Engineer: The target is molybdenum cofactor biosynthesis protein B: MEPLSAPGEVLIRTAVITCSNRSARGERADASGEVLAEALSTAGRTVVFRSVVADDVEEIRGALRAALAAGADVVVTTGGTGLTPTDVTPEAVAPLLEREIPGIAETIRAVSREKVPTSVLSRGVCGVIGRSLVLTLPGSPGGVRDGLAVLLPVLDHLIDQLHGGDHRAGGGV

The starting design is a 79-residue minibinder: QDYVRKFAKNLEDPFNLTIKAFPREPGIYFVEVKQGKRRTTYFMLSKDKLDENGYFPIPVYYRDKDGKFKDAEIELKVD

Predicted complex (target, then binder):
């Protein structure tokens, strides 16, 4: 597959992590994870890691560490961002973020609430670990699509900044 | 279908762990990690990452005998 990036740019590698007790046990199809992986691939962002984990802090952190070790520049999770007792994705991820990017998460909620007013209840977060972006999305296909609609237009610039920002051709990897 | 025999390093007390690689495109493979009824983890591996013996060093996570998640790097041979 040919990357669709500007000459001299490094291919952006992505990871998709689904956080769902039922999907992790094989009792439910991973619809939101499939939508997320497909949308990233269609946008030319190679998916190099994919995992389904339970709604468990240690499992989510383990998958996140594995995704980063696999070379993902962007890790996107889906599920576990609401207010039910099993929703723990923000608690798993937020303490590991070196720097938060609150504007991305806030914009996703703002965009989504125009169609789904309860989107303001989502506790999703966005931030940086090392040279990689981490974004947590809701567990619905609609929430995934809204999240990517906010992220994808700014993704190249964001990753370029994380990788140095001063070297467009051949730099910053 | 399994096309790969694995050699695992740095695994501590794995329980019901199965690791398989599937060809996707020429020179590119997905890796599936299962443990009991849990879990598929996929990595896209390129032949450019093979070591001198023809093995892929890949990150995995798994449960040990006490149920705790552990991280490891394994070497996976692709036939």

How does it sit?

Analyst: It has no reliable placement on the target. Every structure here is computed rather than measured, and each outcome rests on a prediction model's assessment of the interface.

Engineer: The first trial changes binder Phe43 to His, Met44 to Trp and Tyr61 to Ser, none with established contacts. Do these mutations hurt predicted binding?

Analyst: Yes, they hurt it. The variant also lacks a reliable placement, so contacts cannot explain why.

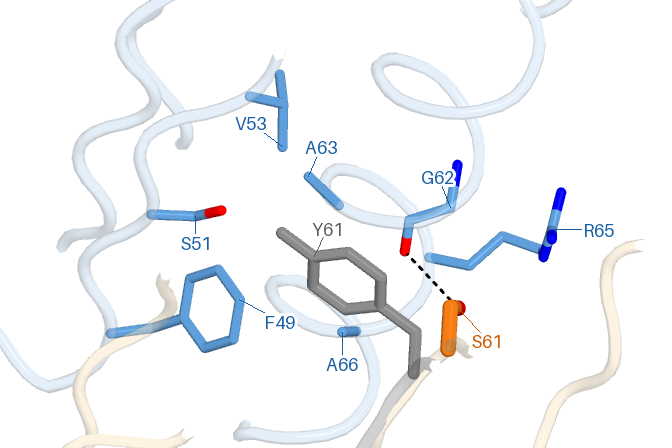
Tyr61 to Ser, with the old side chain gray, the new one orange and target residues, including Gly62 and Ala66, blue. Each close-up shows one of several predicted models, with close polar atoms joined by dashes; the text counts only contacts that most of the models share.

Engineer: From the start again, is modelled binding worse or better with Phe43 to Leu and Pro59 to Lys, both at strand positions without known partners?

Analyst: Worse. There is still no dependable pose to interpret, and the starting design remains the incumbent, our best so far.

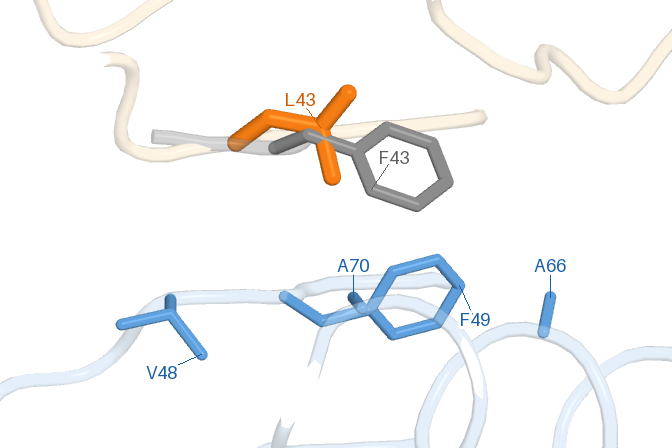
Phe43 to Leu, with target Val48, Phe49, Ala66 and Ala70.

Engineer: Can Met44 to Trp, Tyr61 to Ser and Phe69 to Ile, again with no established contacts, be regarded as beneficial for engagement?

Analyst: Yes, they are predicted to be beneficial and are carried forward. A pose emerges: Trp44 grazes target Thr46, Val47 and Val48, while on a target helix Ser61 meets Gly62 and Ile69 meets Glu58 and Glu59. The first trial shares two of these mutations, so adding Ile69, retaining Phe43 or both apparently make the difference.

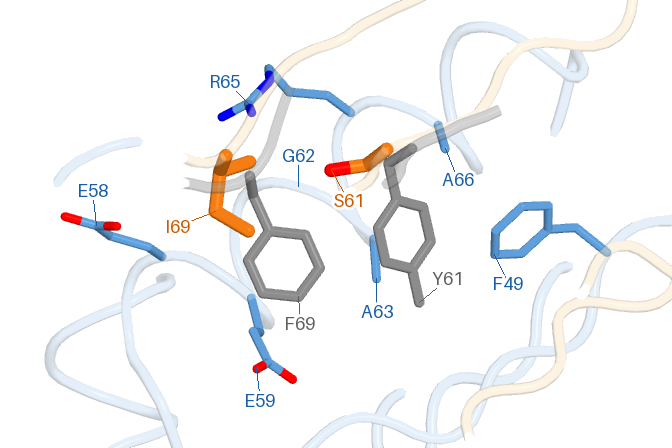
Tyr61 to Ser and Phe69 to Ile, with target Glu58, Glu59 and Gly62.

Engineer: Binder Thr41 makes a backbone hydrogen bond with target Arg50, Tyr42 brushes target Val48 and Phe49, and Phe56 has no steady partner. Assess whether Thr41 to Gln, Tyr42 to Glu and Phe56 to Tyr are likely to gain or lose affinity.

Analyst: A gain is predicted, and all three stay. The backbone bond to target Arg50 passes to Glu42, which also rests against it, and Gln41 lies against target Phe49. Trp44 gains a backbone bond to target Val48 and packing against target Phe49 and Arg50. This suggests better pairing between binder and target strands, though no single mutation can take the credit.

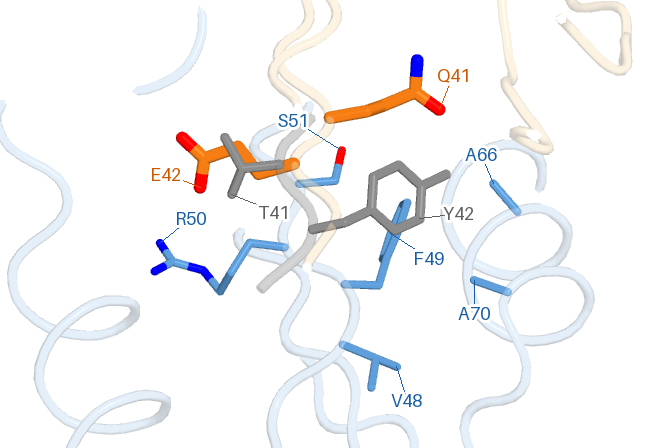
Tyr42 to Glu and Thr41 to Gln, with target Val48, Phe49 and Arg50.

Engineer: Binder Arg39 forms a salt bridge with target Glu59, Arg63 bridges to target Asp56 and Glu59, and Ile69 touches target Glu58 and Glu59. True or false: with Arg39 to Lys, Arg63 to Ser and Ile69 to Val, predicted binding falls below the incumbent's.

Analyst: True, far below, and the pose becomes uncertain. Serine cannot replace arginine's charge at this acidic patch, a plausible cause, although the other two side chains also shorten.

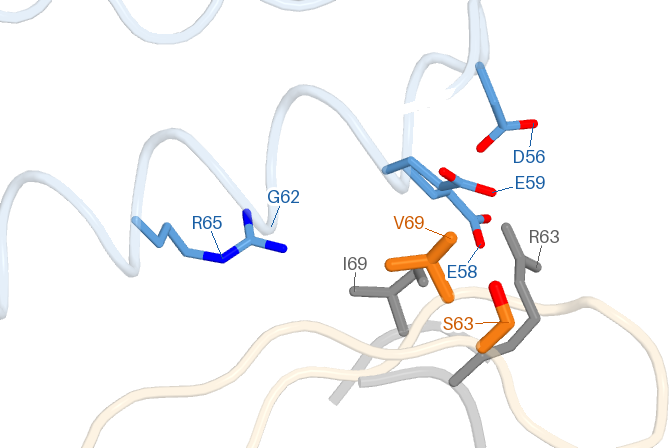
Ile69 to Val and Arg63 to Ser, with target Asp56, Glu58 and Glu59.

Engineer: Do Arg39 to Leu and Val60 to Phe hurt binding? The arginine pairs with target Glu59, while the valine has no consistent contact.

Analyst: Yes, predicted binding suffers greatly, with no reliable placement left. Leucine cannot form the salt bridge, and phenylalanine might crowd the binder's own fold. Neither is kept.

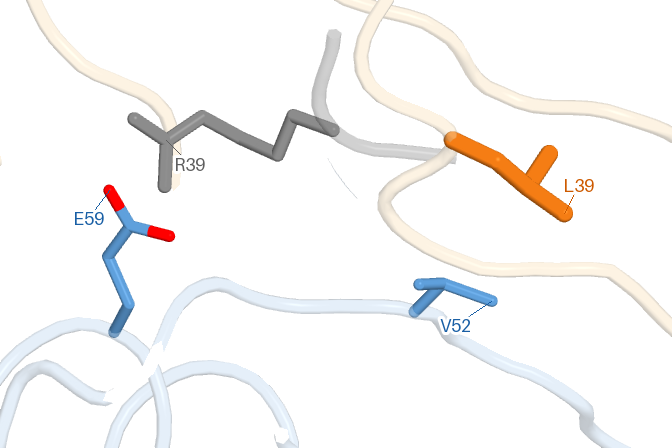
Arg39 to Leu, overlaid on the earlier pose, with target Val52 and Glu59.

Engineer: Binder Phe43 rests on target Phe49 and Ala70, and binder Lys49 sits in a loop near target Arg13. Is binding worse or better with Phe43 to His and Lys49 to Asp?

Analyst: Better in the prediction, giving a new incumbent. Asp49 forms a salt bridge with target Arg13, and His43 retains the contact with target Phe49, although Glu42 loses its packing against target Arg50. Turning repulsion into attraction probably helps, but the two mutations are not separated.

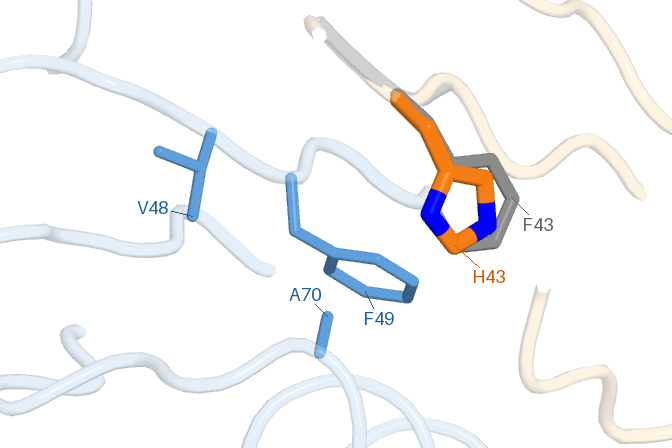
Phe43 to His, with target Val48, Phe49 and Ala70.

Engineer: Glu42 still bonds to the backbone of target Arg50, while binder loop residue Ser46 has no regular partner. Can Glu42 to Tyr and Ser46 to Thr be regarded as beneficial?

Analyst: No, they are predicted to be highly detrimental, leaving no trustworthy pose. Tyr42 also lacks that backbone bond in an earlier design, so tyrosine may suit this pairing poorly. Thr46 could contribute too.

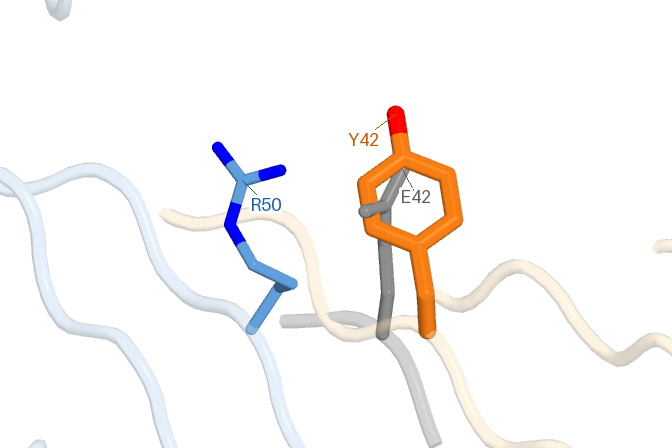
Glu42 to Tyr, overlaid on the earlier pose, with target Arg50.

Engineer: Binder Arg38 skims target Ala24, Arg25 and Val52, Gln41 touches target Phe49, and Trp44 lies along target Val47 through Arg50. Is affinity likely to rise or fall with Arg38 to Lys, Gln41 to Asn and Trp44 to Asp?

Analyst: It is expected to fall sharply, and the placement becomes unreliable. Replacing a broad aromatic ring with a small charged group probably sacrifices packing, though the other mutations may share the blame.

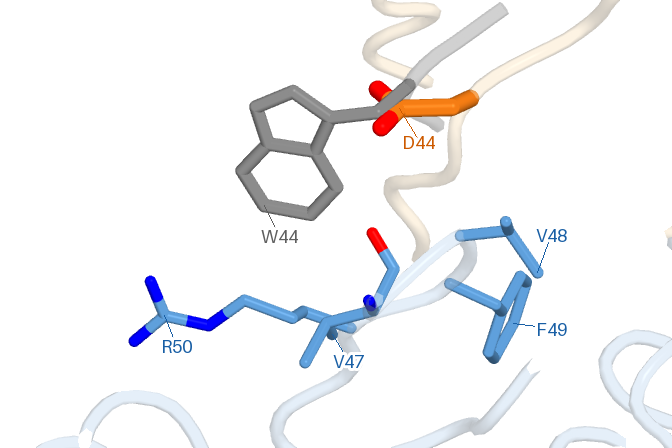
Trp44 to Asp, with target Val47, Val48, Phe49 and Arg50.

Engineer: Binder Gln1 has no steady contact, and Thr40 makes backbone hydrogen bonds with target Ser51 and Val52. True or false: with Gln1 to Gly and Thr40 to Leu, the design no longer binds as well as the incumbent.

Analyst: False; it is predicted to bind better, and both are kept. Leu40 retains only the bond to target Ser51. Arg39 loses its salt bridge and packing with target Glu59, and binder Asp71 stops packing against target Arg65. These losses do not explain the gain.

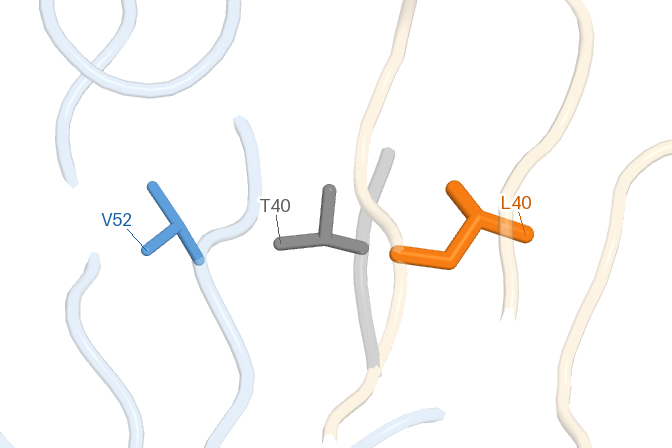
Thr40 to Leu, with target Val52.

Engineer: Do Arg24 to Leu and Glu32 to Val, at binder strand positions without lasting target contacts, hurt binding?

Analyst: No, predicted binding is essentially unchanged, so the incumbent stays. Neither replacement engages the target, which probably explains the tolerance.

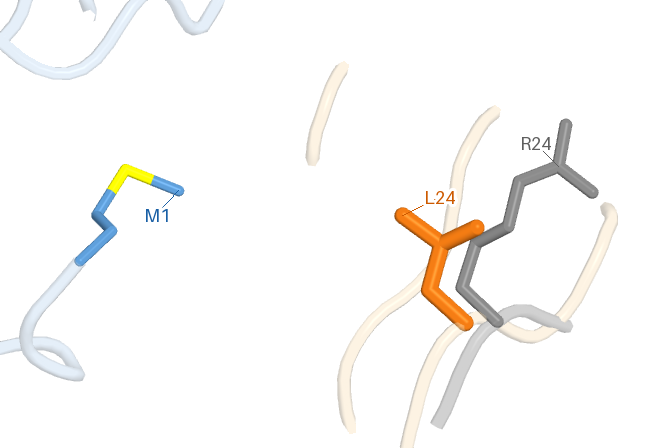
Arg24 to Leu, with target Met1.

Engineer: Binder Arg38 now bridges to target Glu59, Glu42 bonds to target Arg50's backbone, and Arg63 pairs with target Asp56 and Glu59. Is binding worse or better with Arg38 to Tyr, Glu42 to Arg and Arg63 to Glu?

Analyst: Far worse in the prediction, with no dependable pose. Charge is a likely reason: the acidic patch loses two positive partners and is offered a negative one, while Arg42 could repel target Arg50.

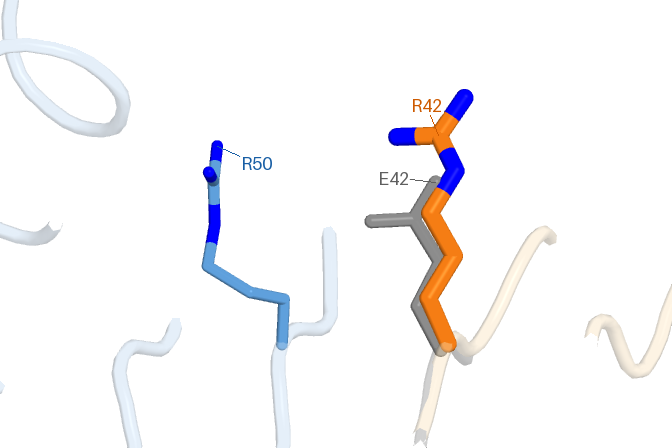
Glu42 to Arg, overlaid on the earlier pose, with target Arg50.

Engineer: Can Glu32 to Val and Arg38 to Lys be regarded as beneficial? Only the arginine has a steady partner, target Glu59.

Analyst: No, they are computed to be inconsequential and are not kept. Lys38 preserves the salt bridge, suggesting either positive side chain serves. That also points toward Asn41 or Asp44 in the earlier loss involving Lys38, although the background differs.

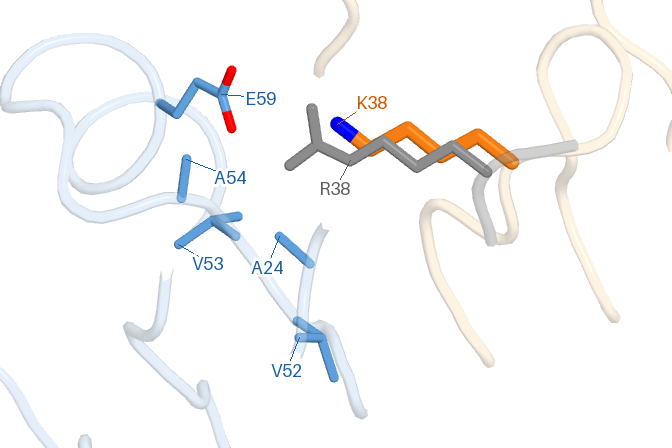
Arg38 to Lys, with target Val52 and Glu59.

Engineer: Binder Arg38 and Asp71 form salt bridges with target Glu59 and Arg65, respectively. Assess whether the variant with Arg38 to Phe and Asp71 to Ser gains or loses affinity.

Analyst: It is predicted to lose affinity. Phe38 settles against target Arg25, and Ser71 only brushes target Arg65. The new packing apparently cannot make up for the lost charge pairs.

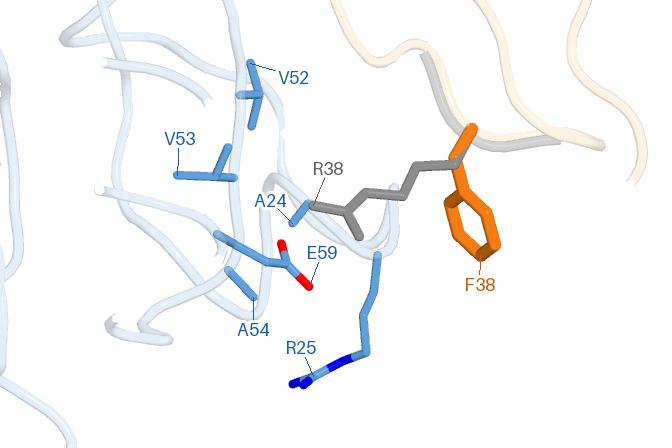
Arg38 to Phe, with target Arg25 and Glu59.

Engineer: Binder Arg39 now grazes target Val52, Glu42 bonds to target Arg50, and Asp49 pairs with target Arg13. True or false: Arg39 to Met, Glu42 to Arg and Asp49 to Ala leave binding weaker than the incumbent's.

Analyst: True, modelled binding is weaker, and the pose changes. Met39 lightly touches target Glu59, Arg42 makes a backbone bond to target Ser51, and Ala49 rests on target Val48 and Ala70. The lost salt bridge and altered strand pairing may both contribute.

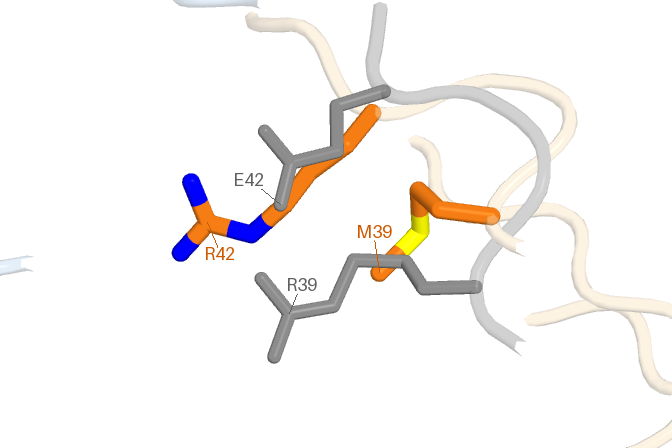
Glu42 to Arg and Arg39 to Met, with the earlier binder overlaid on the variant's pose and no target residue near enough to draw.

Engineer: Do Gln41 to Asn, Ser46 to Thr and Ile58 to Ala hurt binding? Only Gln41 has a steady contact, with target Phe49.

Analyst: Yes, they hurt predicted binding severely. Asn41 still meets target Phe49 and the others remain without partners, so contacts do not explain it. Ala58 might weaken the binder's core, but Asn41 and Thr46 each appear in another large loss too.

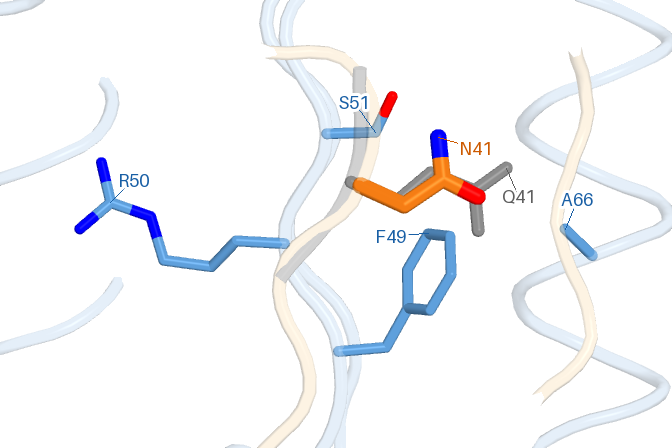
Gln41 to Asn, with target Phe49, Arg50 and Ser51.

Engineer: Which design is best overall?

Analyst: The incumbent from the tenth trial, which has a confident modelled interface and is predicted to bind far better than the start: GDYVRKFAKNLEDPFNLTIKAFPREPGIYFVEVKQGKRRLQEHWLSKDDLDENGYYPIPVSYRDKDGKIKDAEIELKVD

It carries Gln1 to Gly, Thr40 to Leu, Thr41 to Gln, Tyr42 to Glu, Phe43 to His, Met44 to Trp, Lys49 to Asp, Phe56 to Tyr, Tyr61 to Ser and Phe69 to Ile.

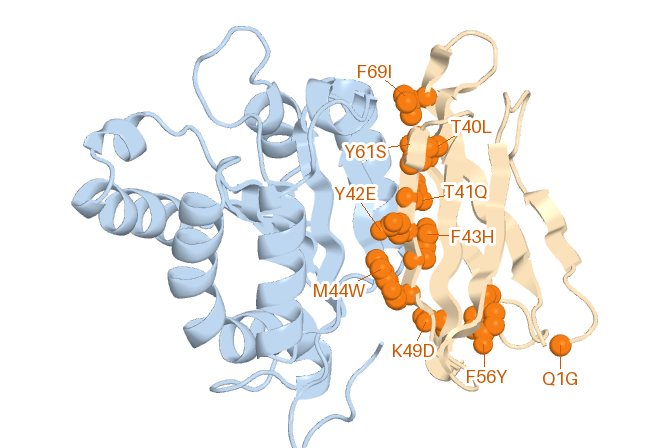
The final complex, with the target pale blue, the binder pale orange and side chains that differ from the start as orange spheres.

Engineer: What does this target want from a binder?

Analyst: The predictions favor a strand whose Leu40, Glu42 and Trp44 make backbone bonds to target Ser51, Arg50 and Val48, with Gln41, His43 and the large aromatic Trp44 gathered around target Phe49. Against the target helix, binder Pro59 covers Ala66, Ala69 and Ala70, small Ser61 meets Gly62, and hydrophobic Ile69 lies along Glu58 and Glu59.

They also favor complementary charges: arginine or lysine at binder position 38 for target Glu59, Arg63 for target Asp56 and Glu59, Asp49 for target Arg13, and Asp71 for target Arg65. They disfavor designs that remove or reverse those charges, put tyrosine or arginine at 42, replace Trp44 with aspartate, or shorten Gln41 and Ile58. Because the mutations come in groups, these individual preferences remain inferences.